Redesigning an antibody against a Dyella DUF2281 protein

The target is a DUF2281 domain-containing protein from Dyella: MDQDALYTKAVRLREILNDLSPSSEAAQTLLAAIGPLLERAISREVSAPLERHMPGGHMVWVEESLRDFPELEEAYAQFQNEILGGR

The starting antibody Fv, numbered sequentially along each chain: VH: EVQLVQSGAEVKKPGASVKVSCKASGYTFTSYYMYWVRQAPGQGLEWIGEIYPSTGLTNFNEKFKSRATLTVDTSTSTAYLELSSLRSEDTAVYYCARLSNDNYWGQGTLVTVSS VL: DIQMTQSPSSLSASVGDRVTITCKASQNIIKFLAWFQQKPGKAPKGLIYSASKLFSGVPSRFSGSGSGTDFTLTISSLQPEDFATYYCQQVYEGPYTFGQGTKVEIK

Here is the predicted structure of the unmutated complex.
Amino acid sequence: MDQDALYTKAVRLREILNDLSPSSEAAQTLLAAIGPLLERAISREVSAPLERHMPGGHMVWVEESLRDFPELEEAYAQFQNEILGGR
Amino acid sequence: EVQLVQSGAEVKKPGASVKVSCKASGYTFTSYYMYWVRQAPGQGLEWIGEIYPSTGLTNFNEKFKSRATLTVDTSTSTAYLELSSLRSEDTAVYYCARLSNDNYWGQGTLVTVSS
Amino acid sequence: DIQMTQSPSSLSASVGDRVTITCKASQNIIKFLAWFQQKPGKAPKGLIYSASKLFSGVPSRFSGSGSGTDFTLTISSLQPEDFATYYCQQVYEGPYTFGQGTKVEIK
Repeated sequence: MDQDALYTKAVRLREILNDLSPSSEAAQTLLAAIGPLLERAISREVSAPLERHMPGGHMVWVEESLRDFPELEEAYAQFQNEILGGR
Repeated sequence: EVQLVQSGAEVKKPGASVKVSCKASGYTFTSYYMYWVRQAPGQGLEWIGEIYPSTGLTNFNEKFKSRATLTVDTSTSTAYLELSSLRSEDTAVYYCARLSNDNYWGQGTLVTVSS
Repeated sequence: DIQMTQSPSSLSASVGDRVTITCKASQNIIKFLAWFQQKPGKAPKGLIYSASKLFSGVPSRFSGSGSGTDFTLTISSLQPEDFATYYCQQVYEGPYTFGQGTKVEIK
């Protein structure tokens, strides 16, 4: 797990979710699920890879309003891959 | 028209492996997770795992993680579930599904494991 | 793992009845809850996602509510085609577990 890559991917994912949240209840819900983890990653407080996938992943794929924003799908996948140890 | 068409029923012996295919058509295959669920006879539903075809990223139920492999072939728009070291309790109908605010399911593939 | 407990396990009802099925999660899952319908010999069909949102093509007599740990599926006026088994599924944290199911039968 690369701490600089994790930071960069966390910042990008947070930025996208914050941009969407004013107009998307789905984005607000996803941010509520993973926001604390994003803040830990940005603060460099994630000391080991997660053993499970982070919460909320199904929301990104099931919620059609979020699918209008493919950058979110990519950013989510990149951050999750990094926090699982860079598989 | 979105379709998910699965491979046919399989009969296997304990210890063998099975590979179930799920061929997708009518949508952009790489843009949606492929979901795998099974149902033993007379029982409820059990989530096996999922794969995102564009990246190959997978998420598994830990119960299956050591024995299950999820793969895709993007050139044929086909997803695969392979389950190894089969046991009689793996006898089930196996489904693939595409997730979105629409959902589409394959027709199911019966895998029977018996000696 | 997050356990999902449905109530009741089965019920008998008549056409036109209001039917309520509940689902309880063993921990807070926010709104990451889906409902499915399954008829014998058929694949499941998604009804509700994100606790309260209808999948495309699902009749408006189906509704979902709740957040946190307690969730409800309601059929406002039961139709003949609604006799089936209903499952909830949490999609908050893997493994994405299902409830044990609720069978809705003709009275």

All structures and binding effects here are computed rather than measured.

Q: Is the design with light-chain I30→V and F32→A predicted to be better, worse or a tie?

A: Far worse. No reliable binding pose emerges. In the starting design, light-chain I30 rests on target A32 and A33, while F32 covers target T29, A33, G56 and M59. Shrinking both side chains probably leaves this largely nonpolar patch unfilled.

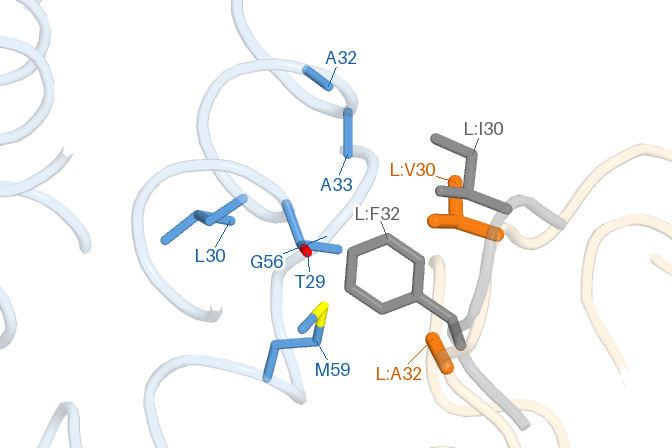
Light-chain F32→A and I30→V near target T29, A33 and M59, with old side chains gray, new ones orange and target residues blue. Only one of the repeated predictions is pictured each time, with dashes for its possible hydrogen bonds; some don't hold up in repeat predictions, and the text doesn't count them.

Q: Do heavy-chain L57→R and light-chain E93→D hurt predicted binding?

A: Yes, they hurt it. Heavy-chain R57 trades packing on target H53 for a hydrogen bond to target N81, and neighbouring T58 loses its backbone hydrogen bond to H53. Light-chain D93 keeps the salt bridge to target R52, so the cost may lie around H53.

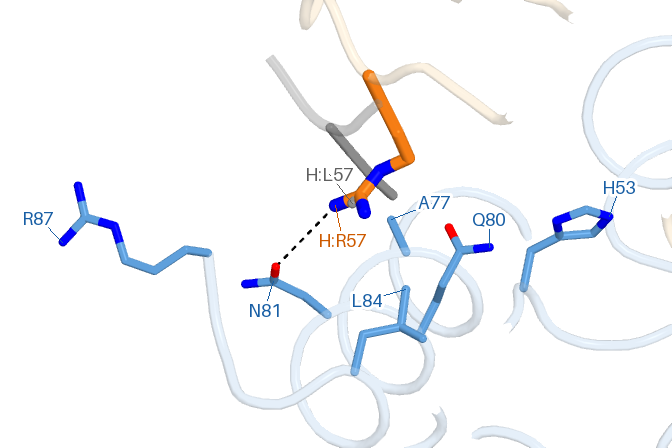
Heavy-chain L57→R near target H53 and N81.

Q: Is the predicted effect of heavy-chain M34→I and N101→K with light-chain I30→N and Y92→D positive, negative or null?

A: Strongly negative. The complex cannot be modelled with confidence. Light-chain Y92 lay against target A33 and P55, a poor setting for a charged aspartate, but the other mutations may share the blame.

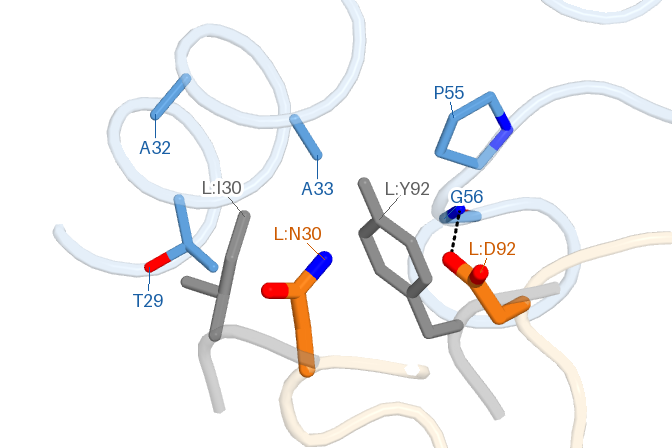
Light-chain Y92→D and I30→N near target A32, A33 and P55.

Q: What do light-chain K31→L and Y92→G do to predicted affinity?

A: They lower it sharply, leaving no dependable pose. Leucine cannot reproduce the salt bridge from light-chain K31 to target E25, and glycine has no side chain to cover target P55. Either loss could matter.

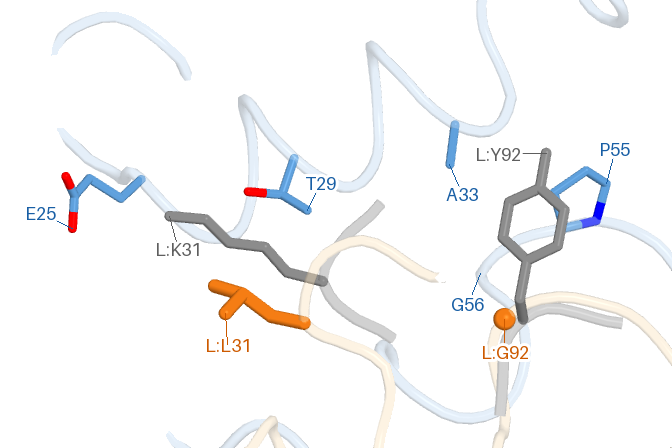
Light-chain Y92→G and K31→L near target E25 and P55.

Q: True or false: the design with heavy-chain Y33→K, Y52→K, T55→D and L99→Y is predicted to bind less tightly than the running best.

A: False; it is predicted to bind far more tightly, and becomes the running best. Both lysines still pack on target W61, as their long carbon chains allow, and K52 turns a hydrogen bond with target E73 into a salt bridge. In CDR-H3, Y99 presses on target H58, where L99 only grazed W61 and V62. D55 makes no lasting contact. No mutation can be credited alone.

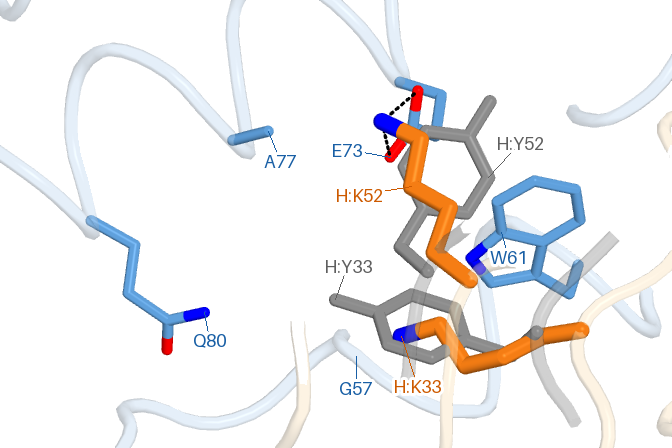
Heavy-chain Y52→K and Y33→K near target W61 and E73.

Q: In the model, does the design with heavy-chain S31→D, Y99→L and S100→G plus light-chain I30→N hold the target more tightly?

A: Seemingly not; its grip stays similar, and the running best stands. Heavy-chain L99 now packs on target H58, W61 and V62. That may offset heavy-chain D31 losing a backbone hydrogen bond to target R67 and light-chain N30 drawing back from target A33.

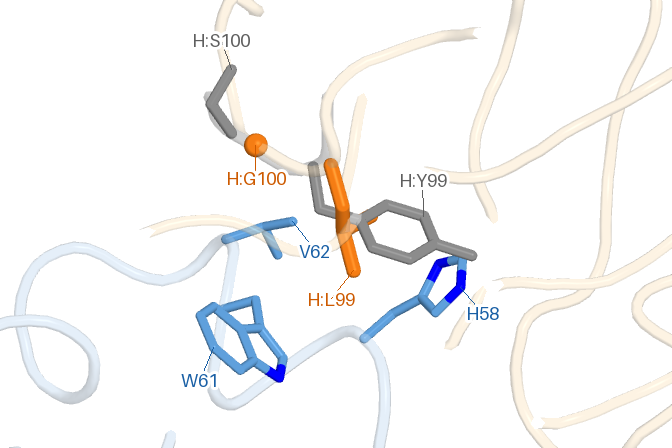
Heavy-chain Y99→L and S100→G near target H58, W61 and V62.

Q: Better, worse or a tie: what is predicted for heavy-chain K33→Y, K52→Y and N101→K with light-chain G94→L?

A: Much worse. The antibody shifts on the target, and the restored heavy-chain Y52 only brushes target W61 and E73, with no salt bridge. Heavy-chain K101 loses a hydrogen bond to target E64. Light-chain L94 meets target H53 but gives up the backbone hydrogen bond to R52.

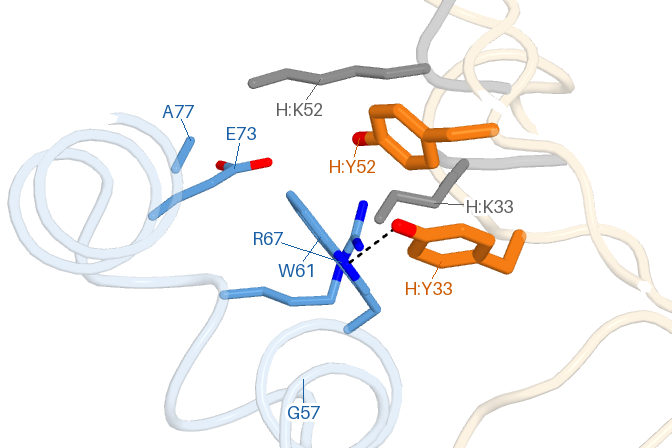
Heavy-chain K52→Y and K33→Y near target W61 and E73.

Q: Is binding expected to suffer from heavy-chain Y32→L and S100→D with light-chain Y92→F and G94→A?

A: Yes, badly. Heavy-chain D100 gains a salt bridge to target R67, but L32 hardly reaches that arginine and S31 loses its backbone hydrogen bond to it. The light-chain substitutions preserve their contacts, so losing the tyrosine's broad face against R67 is a plausible cause.

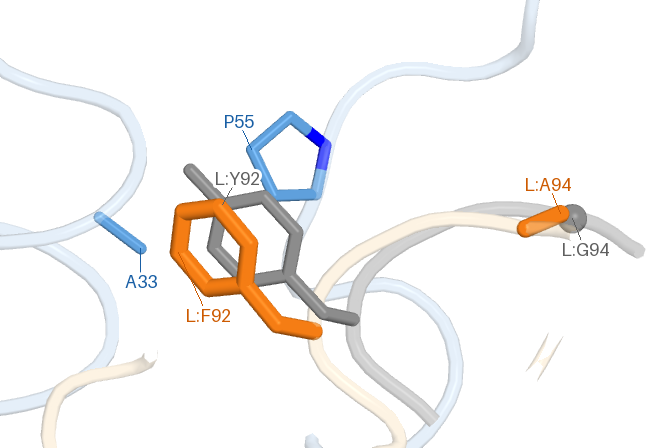
Light-chain Y92→F and G94→A near target A33 and P55.

Q: Do light-chain E93→Q and G94→Q have a positive, negative or null effect on computed affinity?

A: Positive, and this becomes the running best. In CDR-L3, Q93 packs against target R52 in place of a salt bridge, while Q94 keeps the backbone hydrogen bond to it. The contacts do not explain the gain, though light-chain position 93 apparently needs no charge.

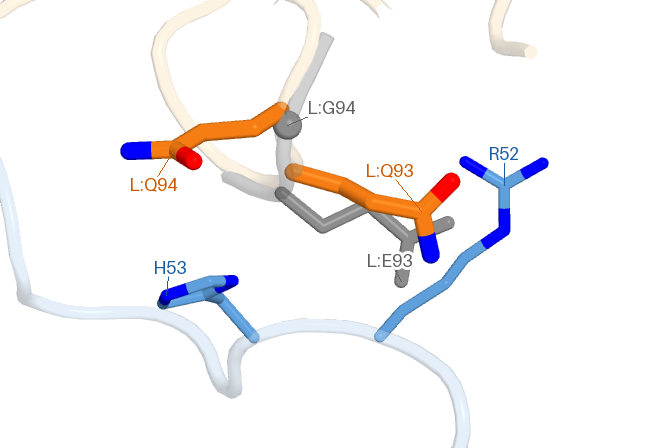
Light-chain E93→Q and G94→Q near target R52 and H53.

Q: What happens to modelled affinity with heavy-chain N101→S and light-chain Y92→L?

A: Nothing meaningful, so the running best is unchanged. Light-chain L92 still covers target P55 and adds a backbone-to-backbone hydrogen bond with G56. Heavy-chain S101 loses the hydrogen bond to target E64. The two effects may cancel.

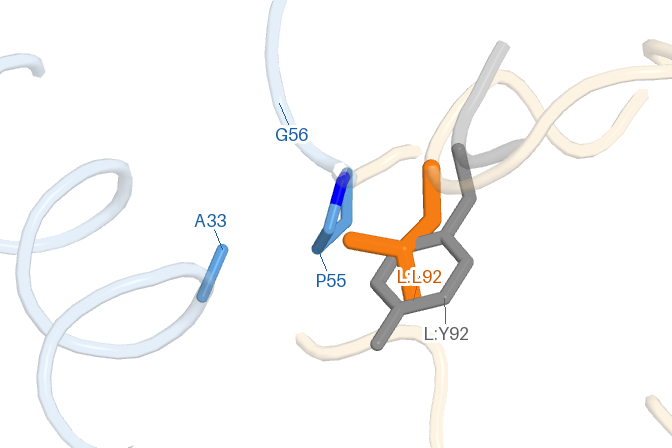
Light-chain Y92→L near target A33, P55 and G56.

Q: True or false: heavy-chain N101→S with light-chain F55→Y, Y92→L and Q94→S weakens predicted binding relative to the running best.

A: False; predicted binding tightens, and all four mutations carry forward. Heavy-chain S101 and light-chain L92 behave as in the previous design, which tied, pointing to light-chain F55→Y, Q94→S or both. Yet Y55 has no steady contact and S94 simply keeps the backbone hydrogen bond to target R52, so the reason is unclear.

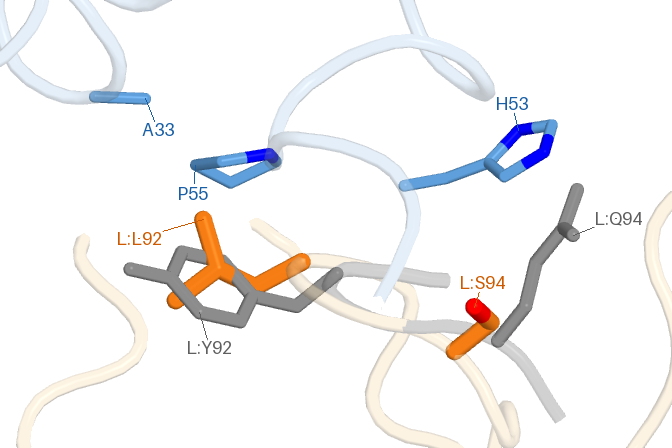
Light-chain Y92→L and Q94→S near target H53 and P55.

Q: With heavy-chain Y32→R and L57→I plus light-chain V91→I and Y96→N, is the antibody expected to hold on more tightly?

A: Seemingly not; its grip loosens greatly. Heavy-chain R32 forms a salt bridge with target E64 but sits close to the like-charged R67. Light-chain N96 no longer reaches target H58, and heavy-chain K52 loses its salt bridge to target E73. These costs probably outweigh the new bonding.

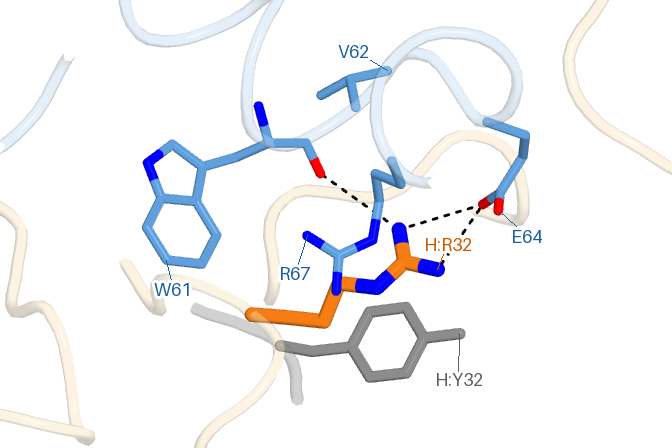
Heavy-chain Y32→R near target W61, E64 and R67.

Q: Do heavy-chain S54→G, Y99→L and S100→G with light-chain L92→N come out better, worse or tied in the prediction?

A: Far worse. Light-chain N92 only skims target P55 and loses the backbone hydrogen bond to G56, while light-chain I30 and F32 also shed packing. Heavy-chain L99 and G100 appeared in an earlier tie, so the polar N92 is the likelier culprit, though heavy-chain G54 cannot be excluded.

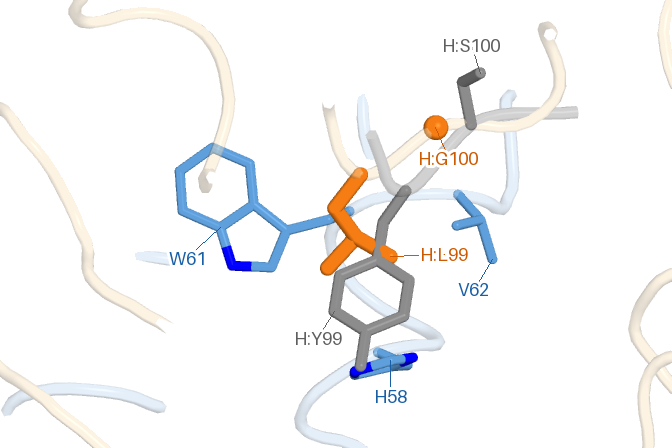
Heavy-chain Y99→L and S100→G near target H58, W61 and V62.

Q: Do heavy-chain Y99→K and light-chain F32→H harm modelled binding?

A: Yes, severely, and no credible pose remains. Heavy-chain Y99 packed on target H58 and V62, and light-chain F32 on the patch around target M59. A charged lysine and a polar histidine probably suit these packing roles poorly.

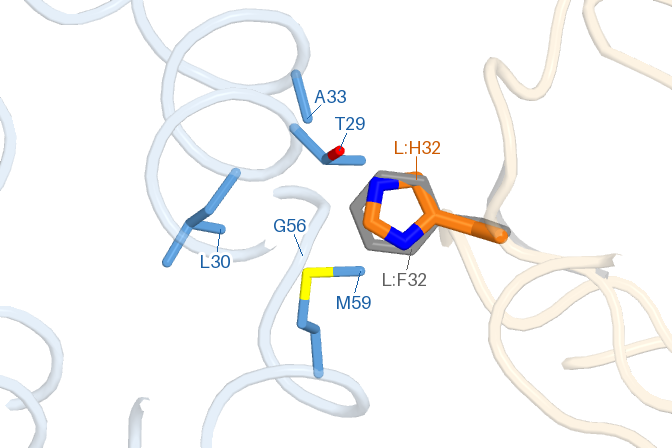
Light-chain F32→H, overlaid on the earlier design's pose, near target T29, A33 and M59.

Q: Positive, negative or null: how do heavy-chain Y99→H and light-chain F32→Y, Y49→W and S94→T affect predicted affinity?

A: Strongly negative. The model cannot place the antibody confidently. An added hydroxyl at light-chain 32 might crowd the target's M59 patch, and tryptophan might overfill the space light-chain Y49 occupied by target V62 and E63, but both are guesses.

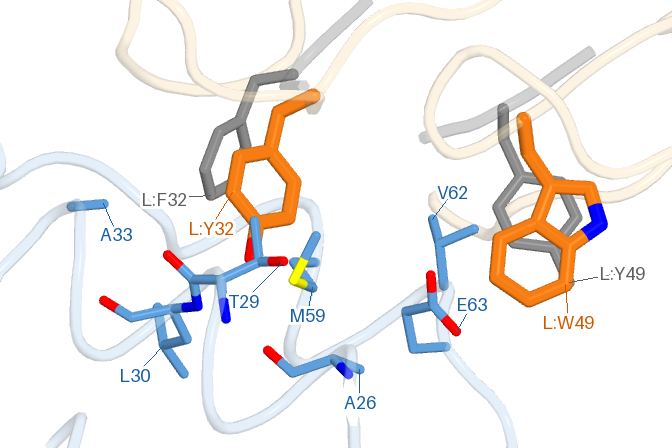
Light-chain F32→Y and Y49→W, overlaid on the earlier design's pose, near target M59, V62 and E63.

Q: What do heavy-chain L57→I, T58→V and Y99→I with light-chain K53→R do to expected affinity?

A: They lower it greatly. Heavy-chain I99 makes only glancing contact with target H58 and V62, and light-chain Y96 loses H58 too. Leucine could pack at heavy-chain 99, so isoleucine's branching near the backbone may be the trouble. Light-chain R53 keeps the salt bridge to target E63 but not the packing.

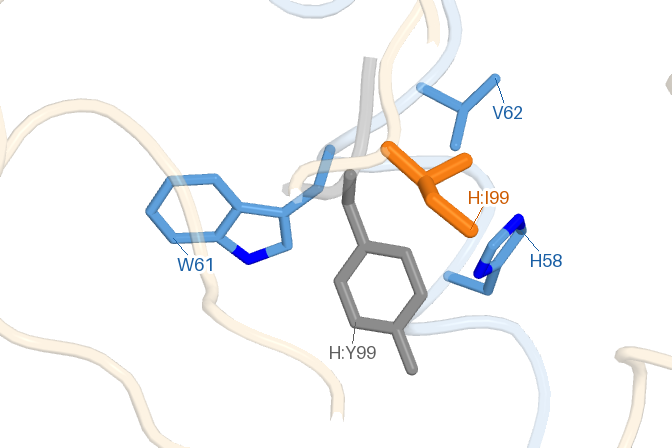
Heavy-chain Y99→I near target H58, W61 and V62.

Q: True or false: the design with heavy-chain Y32→G and light-chain F32→I, V91→I and Y96→F binds less tightly in the model than the running best.

A: True, it is modelled as far weaker. Heavy-chain G32 abandons target R67. Light-chain I32 keeps target T29 and M59 but misses A33 and G56, and light-chain F96 comes away from target H58. The loss is probably shared among these sites.

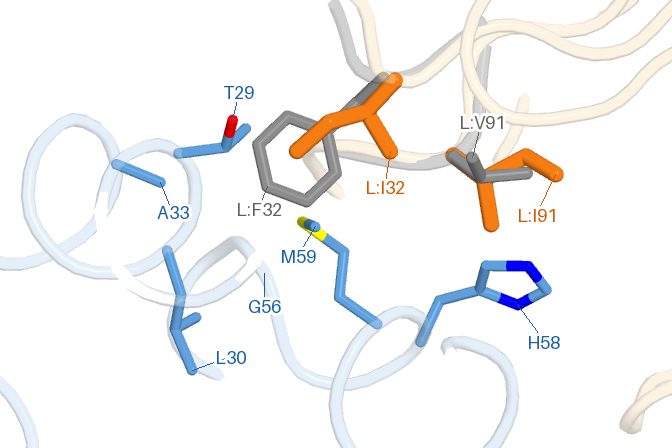
Light-chain F32→I and V91→I near target T29, H58 and M59.

Q: Do heavy-chain Y99→N and S100→T with light-chain I30→V and K53→I give a tighter predicted hold?

A: Seemingly not; the hold weakens so much that no trustworthy pose is found. Light-chain I53 cannot form a salt bridge with target E63, and a small polar residue at heavy-chain 99 is unlikely to cover target H58 and V62 as tyrosine did.

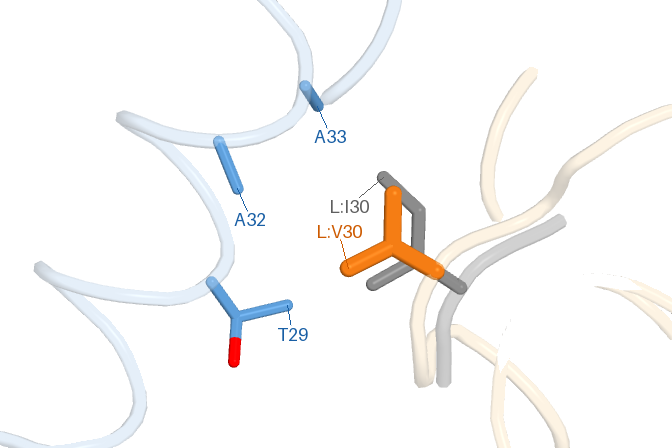
Light-chain I30→V near target T29, A32 and A33.

The overall best design carries heavy-chain Y33→K, Y52→K, T55→D, L99→Y and N101→S, with light-chain F55→Y, Y92→L, E93→Q and G94→S. It is predicted to bind far better than the starting design, with a confidently modelled interface: VH: EVQLVQSGAEVKKPGASVKVSCKASGYTFTSYKMYWVRQAPGQGLEWIGEIKPSDGLTNFNEKFKSRATLTVDTSTSTAYLELSSLRSEDTAVYYCARYSSDNYWGQGTLVTVSS VL: DIQMTQSPSSLSASVGDRVTITCKASQNIIKFLAWFQQKPGKAPKGLIYSASKLYSGVPSRFSGSGSGTDFTLTISSLQPEDFATYYCQQVLQSPYTFGQGTKVEIK

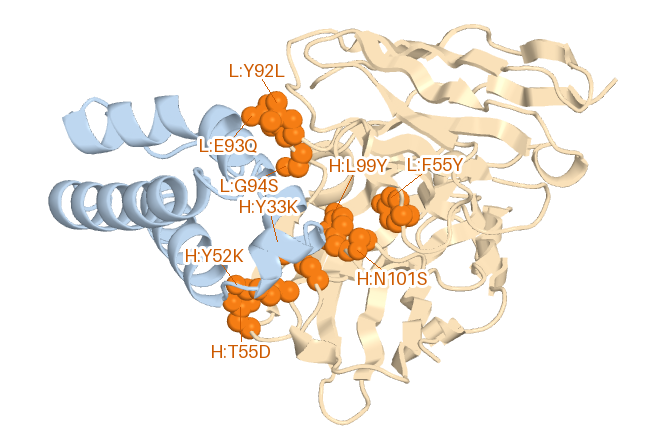
The whole final complex, with the target pale blue, the binder pale orange and side chains that differ from the start as orange spheres.

The predictions favor close packing on the target's P55 to V62 stretch and the helix bearing T29 and A33. On the light chain, that means phenylalanine at 32, leucine or tyrosine at 92 against target P55, and V91 and Y96 against target H58. On the heavy chain, it means tyrosine at 99, or possibly leucine, and tyrosine at 32 against target R67.

They also favor lysines at heavy-chain 33 and 52 along target W61, with K52 reaching target E73. The best design retains salt bridges from light-chain K31, K53 and D1 to target E25, E63 and R52, respectively, while neutral Q93 and the backbone of S94 also meet R52.

The predictions disfavor replacing either chain's residue 32 or light-chain Y96, putting small or polar residues at light-chain 92, or trading packing for an extra salt bridge. Because the mutations came in groups, each of these preferences is an inference.